# Mutating a minibinder against UPF0262 protein Rru_A2770

The target was UPF0262 protein Rru_A2770 from Rhodospirillum rubrum.

Target sequence: MEEGELKDTDHLIDIQLDEVTFVRRRPEVEHERAVAIFDLLEDNHFGIKGFQGPFRLVLSLAENRLLFDIRDGEDKPLRKVILSLRPFRMIVKDYFMICESYFSAIRSMTPAQIEAIDMGRRGLHNEGGAVLKERLAGKVVVDHDTARRLFTLICVLHARG

Starting binder sequence: SESELIIKLKKMLEYADFESIDELERYVRRARELVEKAEDPEEKREAEELLRQLEEKLRKKKQ

Predicted starting complex, target first:
Amino acid sequence: MEEGELKDTDHLIDIQLDEVTFVRRRPEVEHERAVAIFDLLEDNHFGIKGFQGPFRLVLSLAENRLLFDIRDGEDKPLRKVILSLRPFRMIVKDYFMICESYFSAIRSMTPAQIEAIDMGRRGLHNEGGAVLKERLAGKVVVDHDTARRLFTLICVLHARG
Amino acid sequence: SESELIIKLKKMLEYADFESIDELERYVRRARELVEKAEDPEEKREAEELLRQLEEKLRKKKQ
């Protein structure tokens, strides 16, 4: 199993979510999208073997497939990576269940209940990030924090949104 | 091609309407840092305009 080594220039300078595949645009979803993109662009490590950074990424979702359309800094296509959403299905489902529980009950929640939901969300982000990094192995090199934040964007892209 | 600095500023502006006052204040602080780092005069002028737009959004949200 070969995982390429990240170079100093290996990072994303831009990330776009393909708006055509995104059915709903609720304010809380747009906020989650904004936070994830902002944090990624502040500090990330993303590379593909055989190419030098920086990179641009367009994420899209179709028919339970996640497409990583990877481009160079001049927006020239370099590589397309297609992943099945099957490994993420339960993690994404649990994520939205936790988010719905939070929004439907936030006014009546105790501090302990809010803390438990936050811990569950962090756990799901870490788990999803680890699965994503494993599925990208051999194709795209990412560190853990980059994978975790990309997983958040995958959740935002989820079709049932 | 656009610089990384300008791309970051444009992304902040794109999402500004969805952010709380606290988050938008964080955007403005970061944008000011980016403007100071801009060395190319044309890049600096564009960054200053984007910063002005962010500051305007913050003022309107505080009203």

All structures and binding effects described here were predicted by computation, and none was measured.

## Design 1: Glu4→Ser and Lys11→Tyr

With these two mutations in its first helix, the binder ranked far worse than the starting template. Glu4 had hydrogen-bonded to target His11, while Lys11 had formed a salt bridge with target Asp14 and a hydrogen bond to the backbone of target Ile15. The mutant had no reliable placement. Serine's short reach or the lost positive charge may have been responsible.

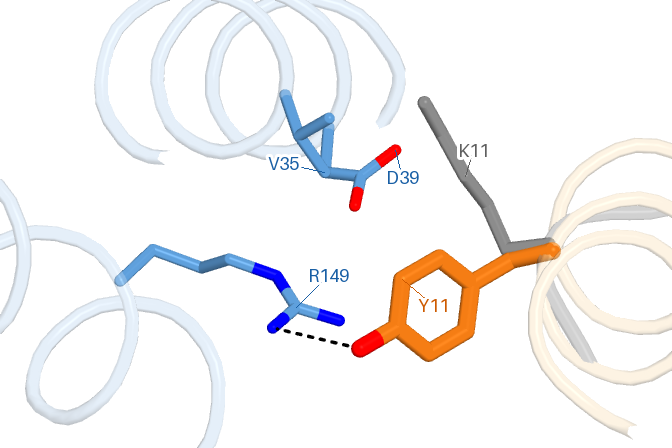
Lys11→Tyr near target Val35, Asp39 and Arg149, with the old binder overlaid on the new pose (old side chain gray, new orange, target residues blue). The close-ups each come from a single predicted structure, whose polar contacts are dashed; only those that persist from model to model count as bonds in the text.

## Design 2: Lys11→Trp, Met12→Tyr and Arg30→Pro

This triple mutant was expected to be a much weaker binder, and its position was uncertain. In the template, Met12 had touched target Phe38, and Lys11 and Arg30 had paired with target Asp14 and Glu42. Both positive charges were removed, and proline could also have distorted the second helix, so no single cause could be assigned.

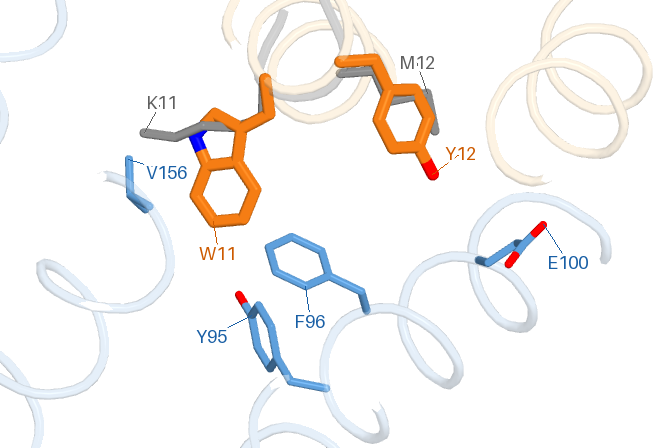
Lys11→Trp and Met12→Tyr near target Tyr95, Phe96, Glu100 and Val156, with the old binder overlaid.

## Design 3: Ile7→Phe and Tyr27→Phe

Introducing two phenylalanines was computed to be highly unfavorable. Binder Ile7 had rested against target Ile13 and Asp14, and Tyr27 against target Phe38. A ring may have been too bulky at position 7, or the hydroxyl at 27 may have mattered, but the model was too uncertain to tell.

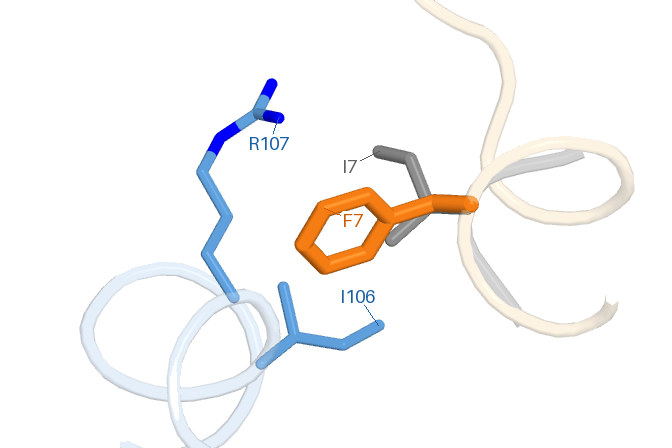
Ile7→Phe near target Ile106 and Arg107, with the old binder overlaid.

## Design 4: Met12→Arg and Arg26→Tyr

The modelled interaction became much weaker with this pair. Both original binder residues had contacted target Phe38, and their replacements could not be located with confidence. Exchanging methionine for a charged side chain plausibly spoiled the nonpolar packing around that ring.

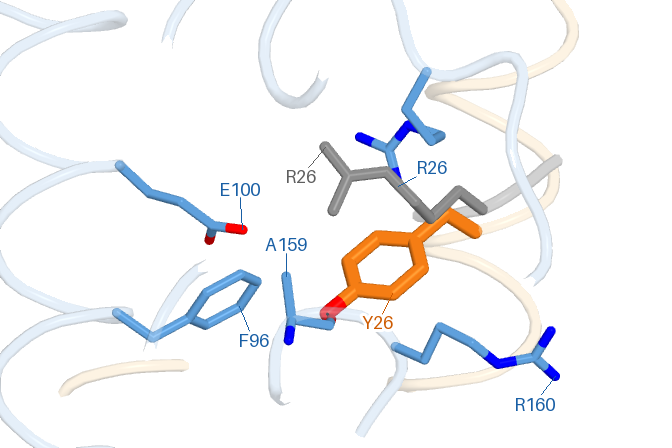
Binder Arg26→Tyr near target Arg26, Phe96, Glu100 and Arg160, with the old binder overlaid.

## Design 5: Arg26→Ile

Isoleucine at position 26 was inferior by the score, and the starting binder remained the template. Arginine had reached from the second helix to target Phe38. A shorter, branched, uncharged residue may have been a poor substitute, although no dependable pose emerged to show why.

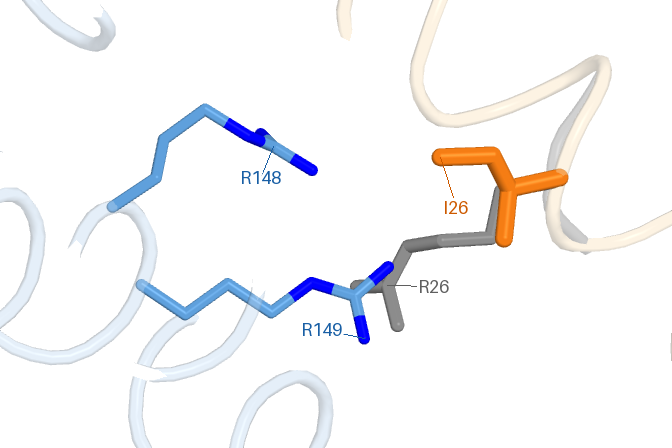
Arg26→Ile near target Arg148 and Arg149, with the old binder overlaid.

## Design 6: Met12→Tyr and Glu19→Met

This pair ranked far better, and the design became the template. Binder Tyr12 kept the contact with target Phe38, now as one aromatic ring against another. In the loop between the helices, Glu19 had hydrogen-bonded to target His31, whereas Met19 lay across target Ala34, Val35 and Phe38.

Elsewhere in the binder, Glu23 took over the bond to target His31, and Tyr15 gained a contact with target Phe38 as Arg26 lost one. Fuller coverage of this hydrophobic patch probably explained the gain, though the two mutations' shares were not separated.

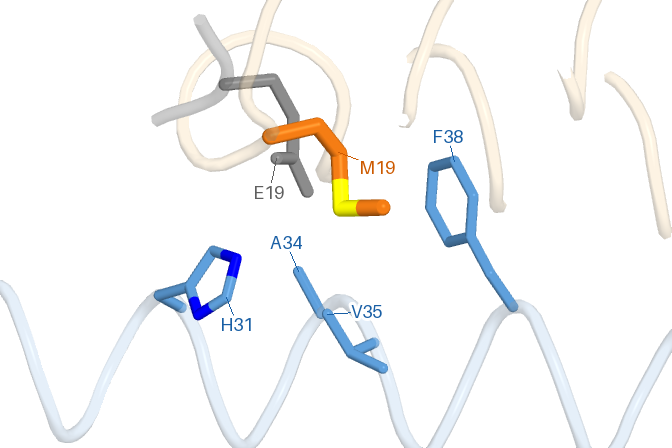
Glu19→Met with target His31, Ala34, Val35 and Phe38.

## Design 7: Lys11→Val

Valine at position 11 was expected to give a much weaker binder. Lysine had laid its carbon chain against target Leu41 while bonding to target Asp14 and the Ile15 backbone. Valine could supply neither polar interaction, and no convincing complex was found. This isolated mutation suggested that the lysine was an anchor.

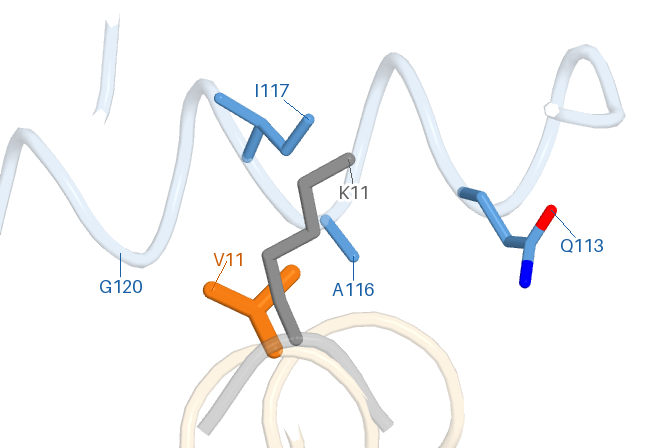
Lys11→Val near target Gln113, Ala116, Ile117 and Gly120, with the old binder overlaid.

## Design 8: Tyr15→Ile and Glu23→Asp

Shortening these two side chains weakened the modelled interaction. The isoleucine still met target Ala34, Ile37 and Phe38 but no longer reached Arg33. Binder Asp23 kept the hydrogen bond to target His31 without glutamate's packing. The reduced coverage apparently outweighed a new salt bridge from binder Arg26 to target Asp39.

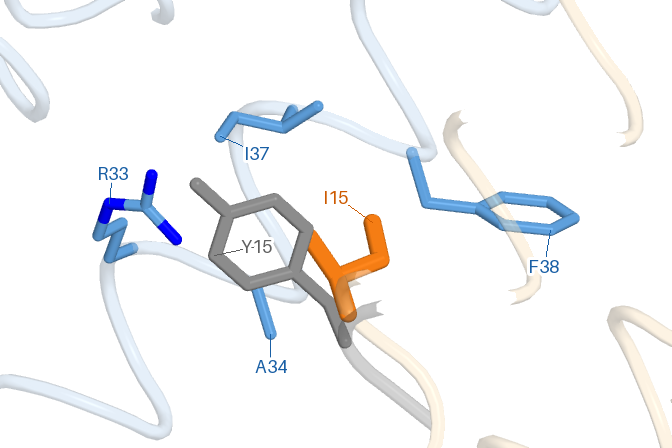
Tyr15→Ile with target Arg33, Ala34, Ile37 and Phe38.

## Design 9: Ser1→Ile and Tyr12→Phe

Together these mutations were far inferior by the score. At the binder's N terminus, Ile1 leaned on target Glu74, which serine had only grazed, and Phe12 retained tyrosine's contact with target Phe38. The contacts did not explain so large a drop. The missing tyrosine hydroxyl and a greasy residue beside an acid were both possible causes.

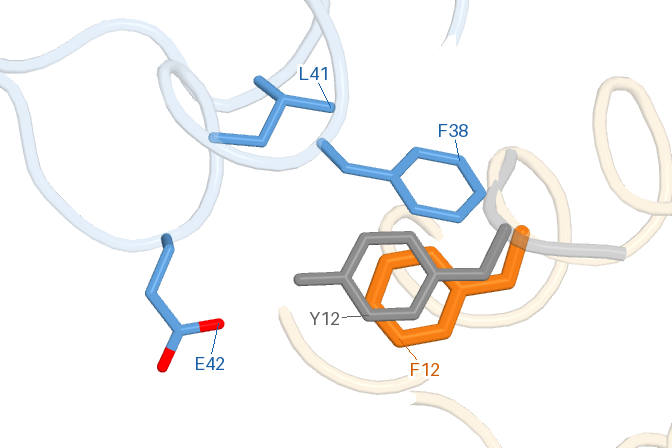
Tyr12→Phe with target Phe38, Leu41 and Glu42.

## Design 10: Ser20→Asp, Glu23→Asp and Leu34→Lys

This combination was computed to be favorable, and all three mutations entered the template. In the binder's loop, Asp20 rested against target His31, where serine had made no lasting contact, and Asp23 preserved the hydrogen bond to that histidine. Binder position 34 had no consistent partner before or after, but Tyr12 gained a hydrogen bond to target Glu42.

Two acidic side chains may have suited the histidine, a good hydrogen-bond donor. However, Glu23→Asp had also appeared in the lower-ranked design 8, so its own value stayed unclear.

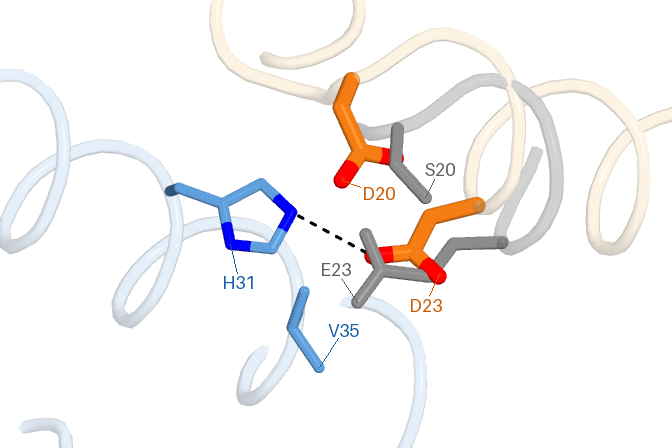
Glu23→Asp and Ser20→Asp with target His31 and Val35.

## Design 11: Tyr12→Met

Restoring methionine at position 12 ranked worse. It still touched target Phe38, but the hydrogen bond to target Glu42 disappeared. This reversion isolated a benefit of tyrosine, probably its ability to offer a ring to one neighbor and a hydroxyl to the other.

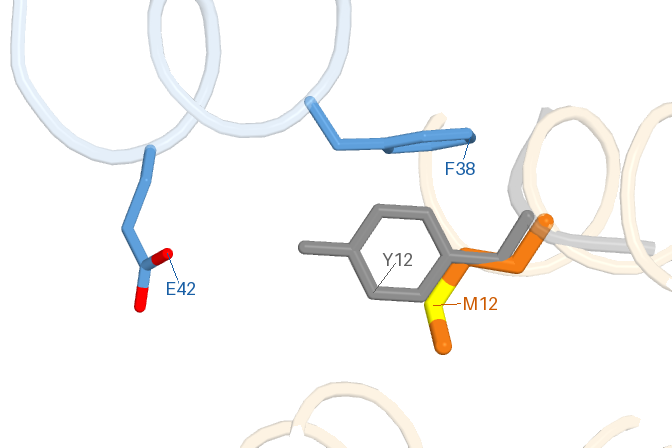
Tyr12→Met with target Phe38 and Glu42.

## Design 12: Ile7→Met, Lys11→Arg and Ala16→Phe

Three changes in the first helix made the modelled interaction far weaker and left the pose unresolved. Binder Ile7 and Lys11 had both met target Asp14, while Ala16 had just brushed target Phe38. Arginine conserved the charge but perhaps not the bonding geometry, and phenylalanine might have crowded the interface. Neither effect was tested alone.

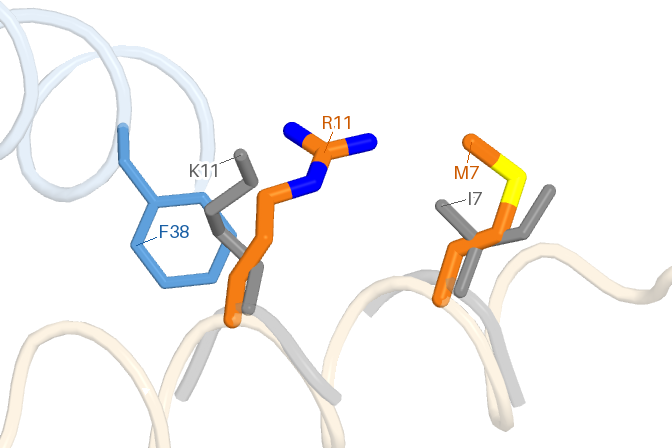
Lys11→Arg and Ile7→Met with target Phe38 and the old binder overlaid.

## Design 13: Met19→Ile

The isoleucine variant ranked far worse. Binder Met19 had spanned target Ala34, Val35 and Phe38, but Ile19 only skimmed Val35, and the binder sat differently. Hydrophobicity alone seemed insufficient, and methionine's long, flexible shape probably mattered as well.

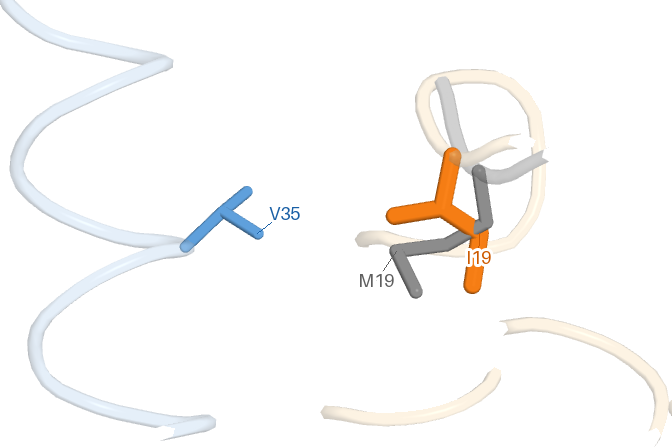
Met19→Ile near target Val35, with the old binder overlaid.

## Design 14: Tyr12→Lys and Tyr27→Val

Replacing these two tyrosines was computed to be strongly unfavorable. Both new residues still contacted target Phe38, but position 12 lost its hydrogen bond to target Glu42, and position 27 lost its bond to target Asp39 and its contact with Glu42. Lysine and the small valine likely covered the patch less well than two rings had.

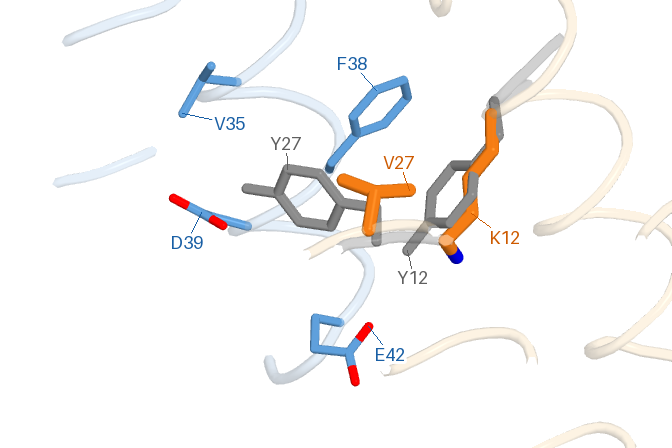
Tyr27→Val and Tyr12→Lys with target Val35, Phe38, Asp39 and Glu42.

## Design 15: Ile7→Arg and Met19→Val

This double mutant was expected to be a weaker binder. Arg7 kept isoleucine's contacts with target Ile13 and Asp14 but brought a positive charge close to target Arg56. Val19 reached only target Phe38, giving up Ala34 and Val35. Repulsion and reduced packing could each have contributed.

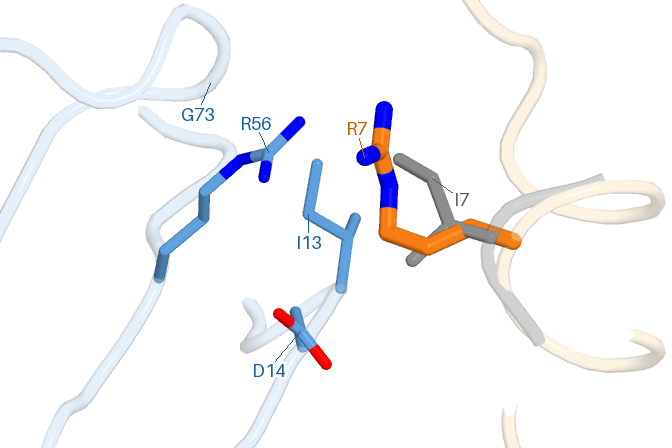
Ile7→Arg with target Ile13, Asp14, Arg56 and Gly73.

## Design 16: Tyr27→Met

Methionine at position 27 in the second helix was superior by the score and joined the template. It kept the contact with target Phe38 while giving up tyrosine's hydrogen bond to target Asp39 and packing against Glu42.

Meanwhile, binder Tyr12 settled against target Leu41 and Glu42, and binder Lys8 exchanged packing on Leu41 for a hydrogen bond to its backbone. The flexible methionine may have let its neighbors fit better, offsetting the lost bond.

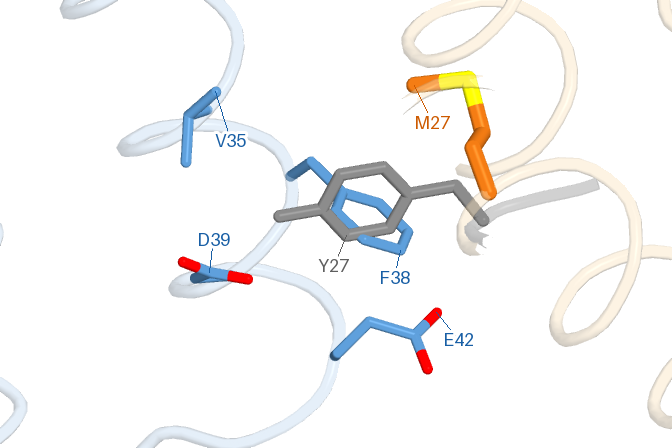
Tyr27→Met with target Val35, Phe38, Asp39 and Glu42.

## Design 17: Met19→Lys

With lysine at position 19, the modelled interaction became much weaker. The binder adopted another pose, in which Lys19 formed a salt bridge with target Asp39 in place of methionine's contacts with target Ala34, Val35 and Phe38. The charge pair apparently could not compensate for leaving that nonpolar surface.

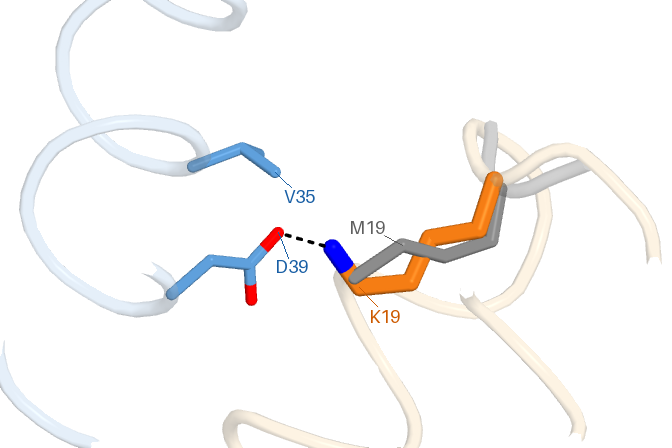
Met19→Lys near target Val35 and Asp39, with the old binder overlaid.

## The final design

Design 16 was the best overall and ranked far better than the start, with a confidently predicted interface. It carried Met12→Tyr, Glu19→Met, Ser20→Asp, Glu23→Asp, Tyr27→Met and Leu34→Lys.

Final binder sequence: SESELIIKLKKYLEYADFMDIDDLERMVRRAREKVEKAEDPEEKREAEELLRQLEEKLRKKKQ

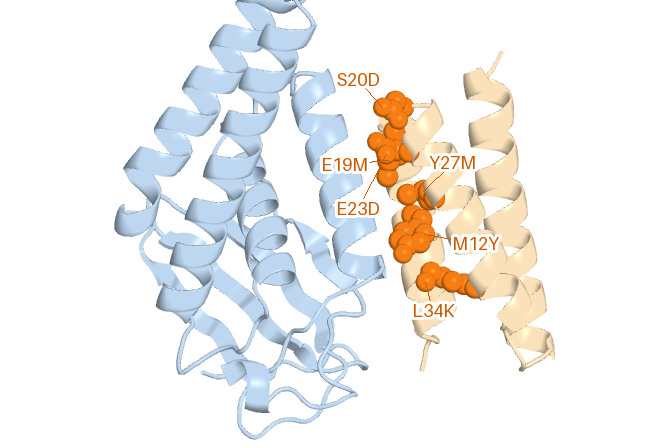
The final complex, with the target pale blue, the binder pale orange and the side chains changed from the start as orange spheres.

## What the predictions favored

The predictions favored a binder that surrounded target Phe38 with nonpolar surface. Single mutations supported a long, flexible methionine at binder position 19, a tyrosine at 12 that also bonded to target Glu42, and methionine over tyrosine at 27. They also supported Lys11 as a polar anchor to target Asp14 and the Ile15 backbone.

Other roles rested mainly on modelled contacts. Binder Ile7 covered target Ile13, and the ring of binder Tyr15 covered target Arg33, Ala34 and Ile37. Acidic binder residues Glu4 and Asp23 bonded to target His11 and His31. Basic ones met the target's acids, with Arg26 at Asp39 and both Arg30 and Lys34 at Glu42.

The changes most clearly disfavored were isoleucine or lysine at binder position 19, valine at 11 and, less severely, isoleucine at 26 and methionine at 12. Combined mutations gave more tentative warnings against shrinking Tyr15, placing a positive charge beside target Arg56, and putting proline in the second helix.